# Redesigning a minibinder for HPr

The target is the phosphocarrier protein HPr from Burkholderiaceae.

Target sequence: MLEEQVYVGGRFGLNGYRSALVATTASRFVSDITCTSHGKAVNAKDVMSVMTLCAPSGTVIRITAIGPDEAQAARALVSVLSADDTV

Starting minibinder: SKYRELIELFGGKNGPPALFVYQIAERYGITDEDELLDYLLEYAEEGGFSESQIATLKNDDFVSRVFDAYRENQ

Backbone model:
């Protein structure tokens, strides 16, 4: 099990497209991945669940990854959640 | 996971929209493509999709291809 904390990057926070990007990234891995914000924990592989976090820019999200590729999964989620806005 | 194969099939910038379409169909048990389109447009407008990404969702060919993949996994 790996736990990491990350600040949501960019100017628009965790909008619907970025939530889809998070879920797409998470879905590459075998590990179970959970994102937690303000006590709400969601499956990082489910776009609509991630959207329900409604995390503004600068929000702290806790990433929990459990599985054979947990290190790679956690690193990828940190990267995608902390990234600045993309095109 | 089953989403991994879907994401690889569409690849690149189309991965997130494809997963979005697929999971809406799955969540609501969609059996009709027109019903799927109604849900998609509602969620995409709220979700900060770009005009170009919304145009991809309005493209019948893209949505049909994802919906075909969903139906093949049922």

All structures and binding outcomes here were predicted computationally, and none was measured.

## Candidate 1: G15T and Y43L

In the starting binder, the first parent, Gly15 in helix 2 grazed HPr's Thr24, while Tyr43 in helix 3 rested against HPr's Met48. The G15T/Y43L variant was predicted to lose much of its affinity. It could not be placed reliably on the target. Losing either the flexible glycine or the aromatic ring might have been responsible.

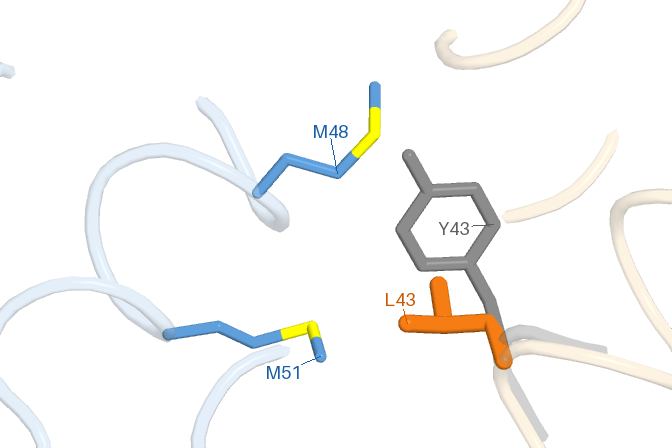
Y43L overlaid on the parent's pose near HPr's Met48 and Met51, with the old side chain gray, the new one orange and target residues blue. Each close-up shows one of several predicted models, with close polar atoms joined by dashes; a bond that most other predictions lack is treated as absent in the text.

## Candidate 2: G15N, Y43V and Q53Y

Gly15 and Tyr43 changed again, along with Gln53 in helix 4, which touched HPr's Tyr17. Grafting these substitutions onto the parent loosened its predicted grip. Val43 and Tyr53 kept their predecessors' partners, and Asn15 had no lasting contact. Elsewhere, the binder gained some contacts but lost packing on HPr's Thr24 and a backbone hydrogen bond to its Gly16, suggesting a shifted fit.

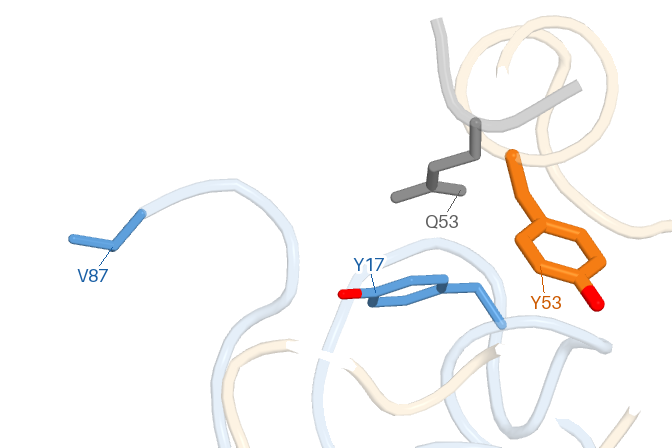
Q53Y beside HPr's Tyr17 and Val87.

## Candidate 3: G48Y

Gly48, in the loop after the binder's third helix, brushed HPr's Asn15 and Tyr17. The binder with G48Y was expected to bind far less avidly than the parent. No dependable binding mode emerged. Glycine allows backbone angles that other residues resist, and this loop may need them.

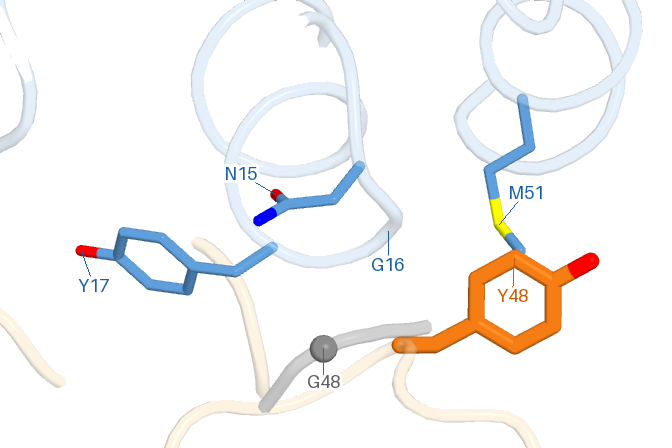
G48Y overlaid on the parent's pose near HPr's Asn15, Gly16, Tyr17 and Met51.

## Candidate 4: Y3V and G48D

The same glycine became aspartate, while the binder's Tyr3, which skimmed HPr's Ser27 and Lys45, became valine. The variant's predicted affinity fell sharply, and its position on HPr was uncertain. That fits a need for glycine at position 48, although Y3V may have contributed.

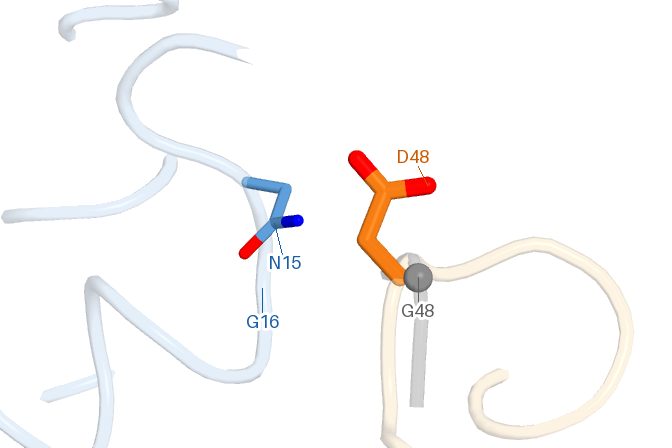
G48D overlaid on the parent's pose near HPr's Asn15 and Gly16.

## Candidate 5: Y3T, Q23W and F49N

Two interface residues changed alongside Tyr3. Gln23 in helix 2 had hydrogen-bonded to HPr's backbone at Lys45 and Val47, and the loop's Phe49 had covered HPr's Gly16 and Tyr17. Together, the substitutions greatly weakened the modelled grip, leaving no convincing complex. Tryptophan cannot reproduce glutamine's hydrogen bonding, and asparagine lacks phenylalanine's nonpolar face, so either could have been costly.

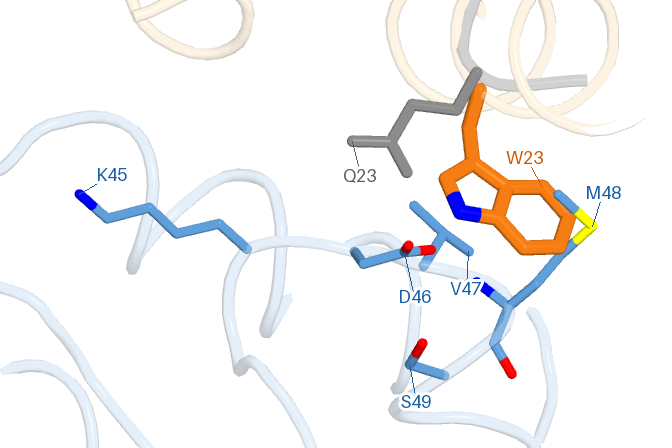
Q23W overlaid on the parent's pose beside HPr's Lys45 through Ser49.

## Candidate 6: P16H and Q53I

Pro16 in helix 2 nestled among HPr's Tyr17, Ala20, Leu21 and Thr24, and the binder's Gln53 met the same tyrosine. With P16H and Q53I, the binder was predicted to bind much less avidly. It found no clear placement. A larger, polar histidine probably suits proline's niche poorly, though its effect was not isolated.

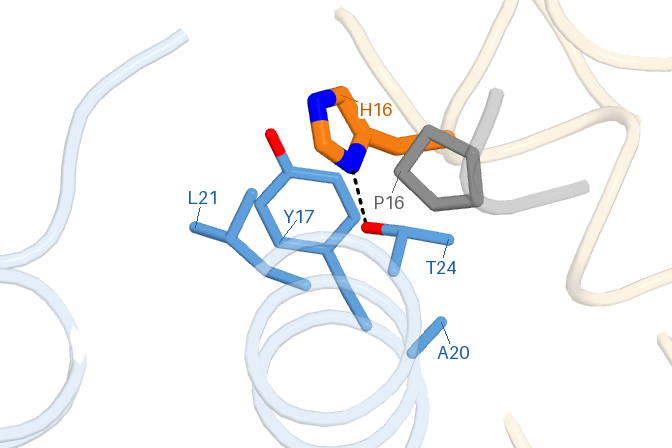
P16H among HPr's Tyr17, Ala20, Leu21 and Thr24.

## Candidate 7: F20L and A69I

Phe20 in helix 2 only just reached HPr's Val47, and Ala69 in helix 5 made no consistent target contact. The F20L/A69I variant gained predicted affinity and became the parent. Leu20 settled against that valine, while Ile69 stayed off the interface. Leucine may fit this nonpolar spot better than a rigid ring, but A69I could also have helped through the fold.

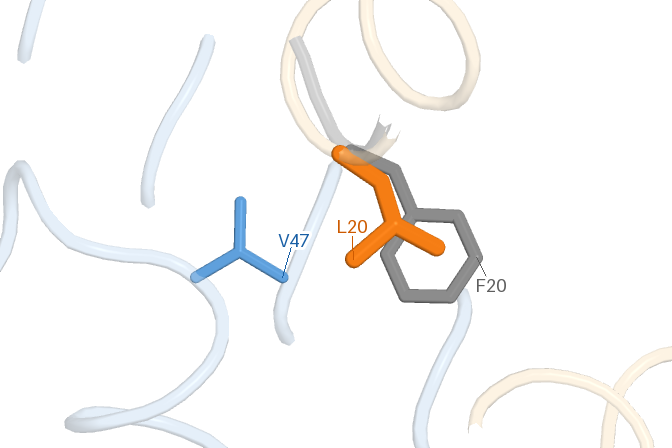
F20L beside HPr's Val47.

## Candidate 8: G15P and R27K

Both positions lay in helix 2, where Gly15 grazed HPr's Thr24 and Arg27 leaned on HPr's Met48. Adding G15P and R27K to the new parent severely loosened its computed grip. No trustworthy arrangement was found. Proline may have strained the backbone, or lysine may have lacked arginine's reach.

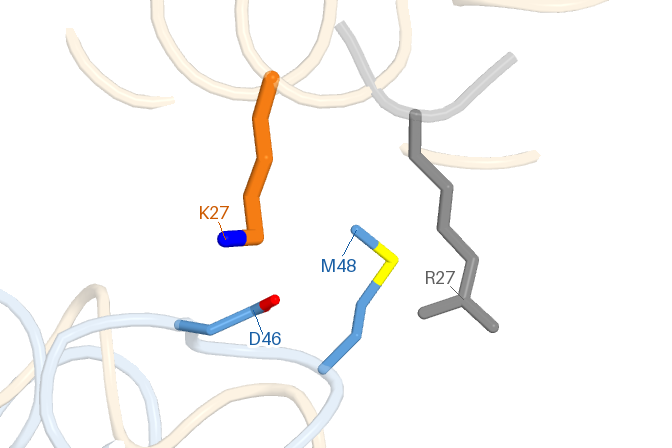
R27K overlaid on the parent's pose near HPr's Asp46 and Met48.

## Candidate 9: Y43L

The parent's Tyr43 lay against both Met48 and Met51 of HPr. With Y43L alone, the binder was expected to bind far less avidly. Leucine scarcely reached the first methionine and lost the second. The binder's Tyr28 also took over from Ile24 against HPr's Met48. Methionines pack well against aromatic rings, and leucine was probably too small to span the pair.

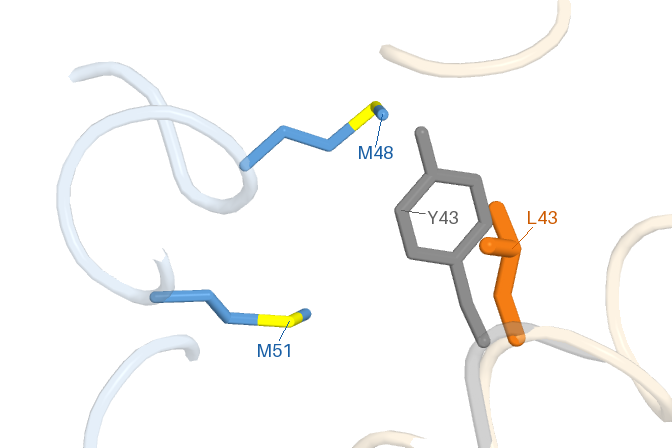
Y43L beside HPr's Met48 and Met51.

## Candidate 10: I7L, L19I and Y43F

Ile7 in helix 1 touched HPr's Thr24, Leu19 in helix 2 bridged HPr's Ala23, Thr24 and Val47, and Tyr43 met the methionines. This conservatively substituted variant lost predicted affinity. Leu7 and Phe43 preserved the old packing, but neither Ile19 nor Leu20 held HPr's Val47. Altered branching at position 19 may explain the loss, as might the missing tyrosine hydroxyl.

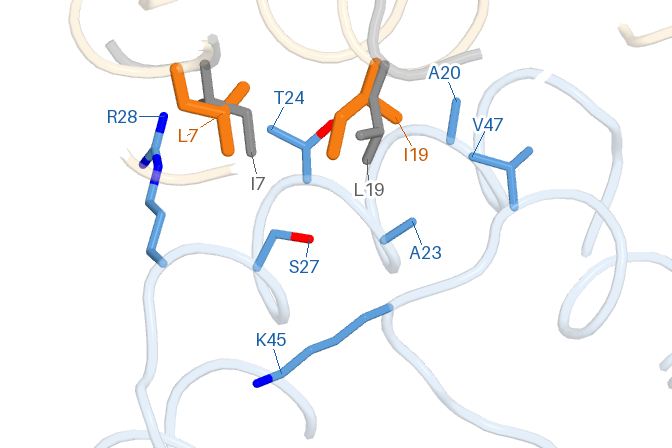
L19I and I7L with nearby HPr residues, including Ala23, Thr24 and Val47.

## Candidate 11: K13E

Lys13 sat in a binder loop without any persistent target contact. Grafting K13E onto the parent improved its predicted grip, and the substitution was carried forward. Glu13 found no regular partner either, although the binder's Gln23 now packed against HPr's Val47. The contacts do not clearly explain the gain, which might reflect longer-range electrostatics.

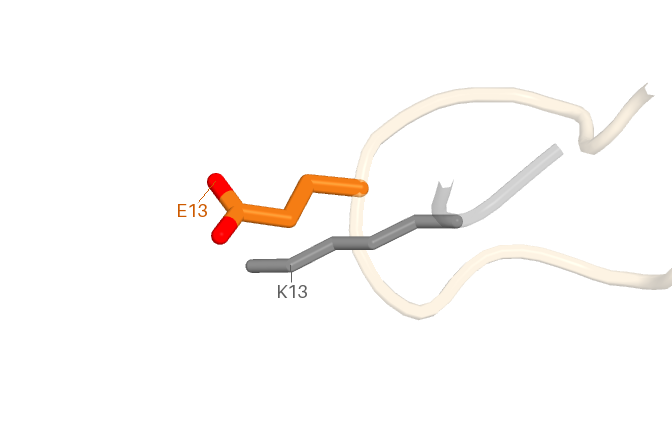
K13E with the earlier binder overlaid on the new pose and no HPr residue close enough to draw.

## Candidate 12: I7L, L20F and Y43L

In this parent, Ile7 met HPr's Thr24 and Leu20 only brushed HPr's Val47. Tyr43 hydrogen-bonded to the backbone of HPr's Gly16 and touched its Val47, Met48 and Met51. The binder with all three substitutions was predicted to bind much less avidly.

Contacts at positions 7 and 20 changed little, but Leu43 retained only HPr's Met48, and the binder's Gly47 lost its hydrogen bond to HPr's Tyr17. Given candidate 9, Y43L was the likeliest cause.

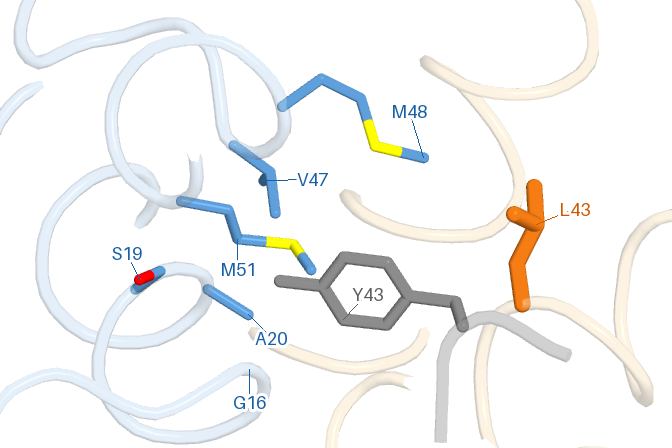
Y43L among HPr's Gly16, Ser19, Ala20, Val47, Met48 and Met51.

## Candidate 13: G47Q

The binder's loop residue Gly47 formed backbone-to-backbone hydrogen bonds with HPr's Gly16 and Tyr17. The G47Q variant suffered a large drop in computed affinity. It could not be positioned with confidence. A side chain here probably blocks the close approach or loop shape those bonds require.

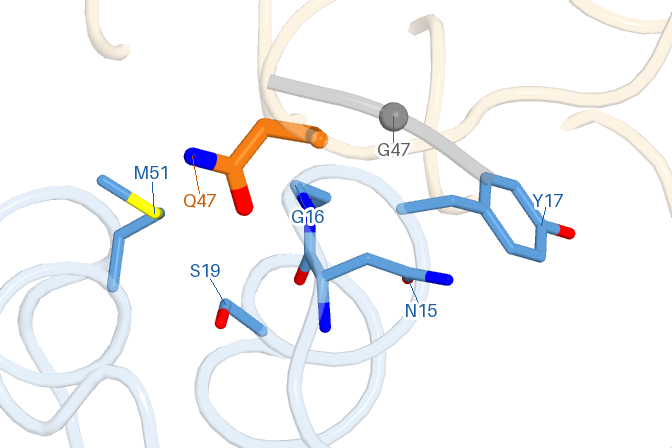
G47Q overlaid on the parent's pose near HPr's Asn15, Gly16, Tyr17, Ser19 and Met51.

## Candidate 14: I7F, P17L and I24A

Ile7 rested on HPr's Thr24, while Pro17 and Ile24 in helix 2 had no stable target contact in this parent. Introducing the three substitutions greatly loosened the predicted grip. Phe7 reached HPr's Ser27 as well as Thr24, Ala24 grazed HPr's Met48, and Gln23 stopped packing against HPr's Val47. These modest changes hardly explain the loss, but alanine may have left the binder's own core underfilled.

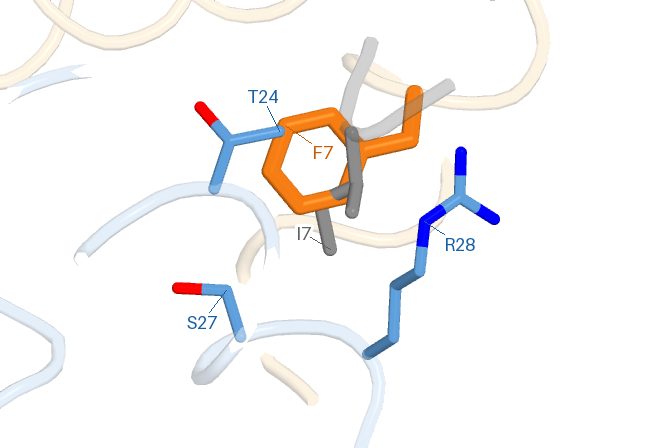
I7F beside HPr's Thr24, Ser27 and Arg28.

## Candidate 15: I7F, P17L and N73D

I7F and P17L returned, now with Ile24 intact and a substitution at Asn73, off the interface in helix 5. This binder was expected to bind more avidly than the parent, and replaced it.

Phe7 again spanned HPr's Thr24 and Ser27, Gln23 again lost its packing on HPr's Val47, and neither Leu17 nor Asp73 engaged the target consistently. The broader ring may have helped, though no substitution was isolated. The contrast with candidate 14 suggests that I24A was harmful, N73D helpful, or both.

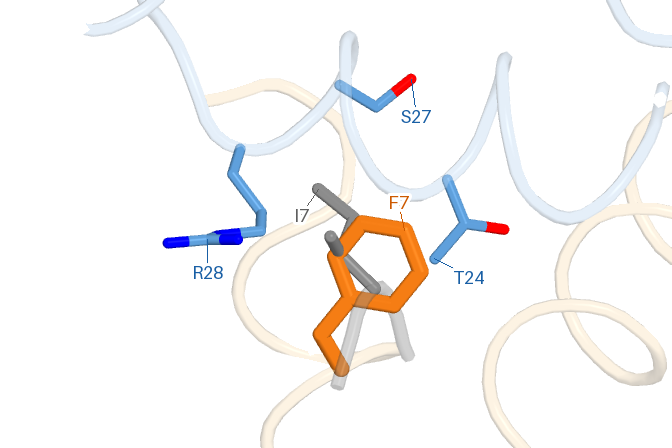
I7F near HPr's Thr24, Ser27 and Arg28.

## Candidate 16: I24M

In the updated parent, Ile24 lay against HPr's Met48. The I24M variant roughly kept its predicted affinity and was not adopted. Methionine made the same contact, suggesting that nonpolar bulk matters more here than exact shape.

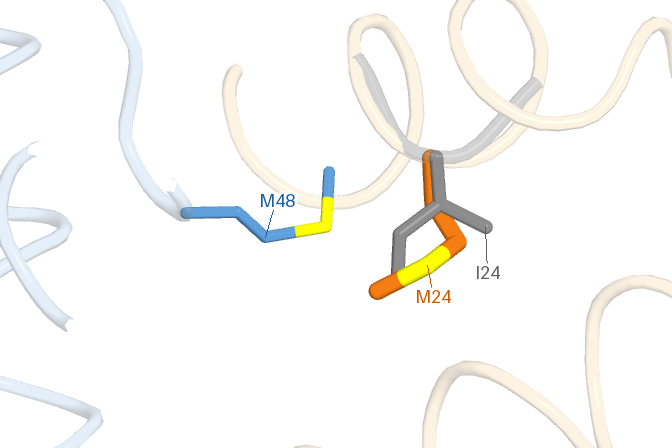
I24M beside HPr's Met48.

## Candidate 17: Y39T, S52R and N59D

Tyr39 in helix 3, Ser52 in helix 4 and Asn59 in a binder loop all lacked sustained contact with HPr. Grafting the substitutions onto the parent sharply weakened its modelled grip. The new residues also stayed clear, yet Phe7 lost HPr's Ser27 and Pro16 lost HPr's Thr24. The effect was presumably indirect, perhaps through a change in the binder's fold.

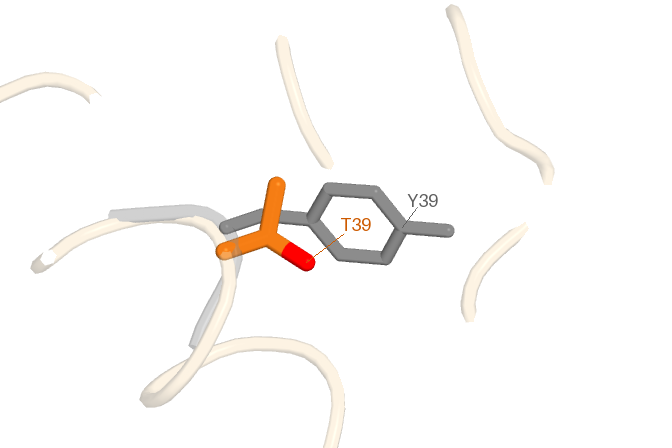
Y39T, with no HPr residue close enough to draw.

## Candidate 18: L19F

The binder's Leu19 sat against HPr's Ala23, Thr24 and Val47. With L19F, the binder was predicted to bind far less avidly. The ring traded HPr's Val47 for Ser27. Although Tyr3 picked up HPr's Arg28, Phe7 lost its contacts and Pro16 left HPr's Thr24. Phenylalanine probably crowded its neighbors off this patch.

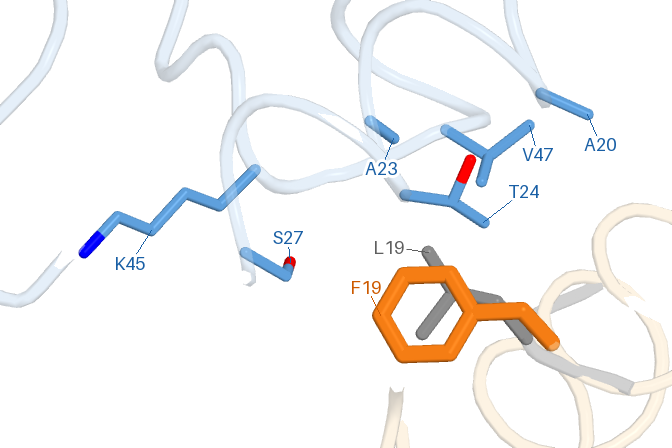
L19F among HPr's Ala20, Ala23, Thr24, Ser27, Lys45 and Val47.

## What HPr wants from a binder

Candidate 15 was the best design, with far better predicted binding than the start. It carried I7F, K13E, P17L, F20L, A69I and N73D.

Final sequence: SKYRELFELFGGENGPLALLVYQIAERYGITDEDELLDYLLEYAEEGGFSESQIATLKNDDFVSRVFDIYREDQ

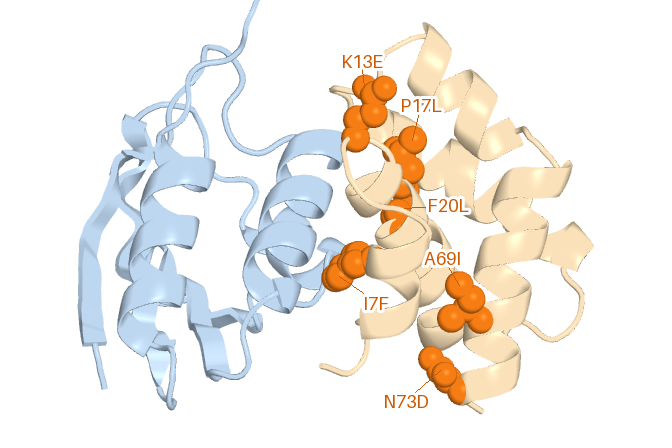
The final complex, with HPr pale blue, the binder pale orange and side chains that differ from the start as orange spheres.

The predictions favor closely fitted nonpolar residues along HPr's helix from Tyr17 to Ser27: a compact proline at binder position 16, leucine at 19 and room for phenylalanine at 7. Around HPr's Met48 and Met51, they favor tyrosine at binder position 43, which offers both a broad ring and a hydrogen bond, with isoleucine or methionine at 24.

HPr's exposed backbone supplies the polar anchors. In the final model, the binder's Gln23 bonded to HPr's Lys45 and Val47, and its Gly47 to HPr's Gly16 and Tyr17, with the binder's Phe49 packed alongside. Arg27 of the binder added a salt bridge to HPr's Asp46.

The predictions argue against replacing the binder's glycines at 47 and 48, shrinking Tyr43 or putting a ring at 19. They also favor care away from the interface, where K13E helped but another set of substitutions proved very costly.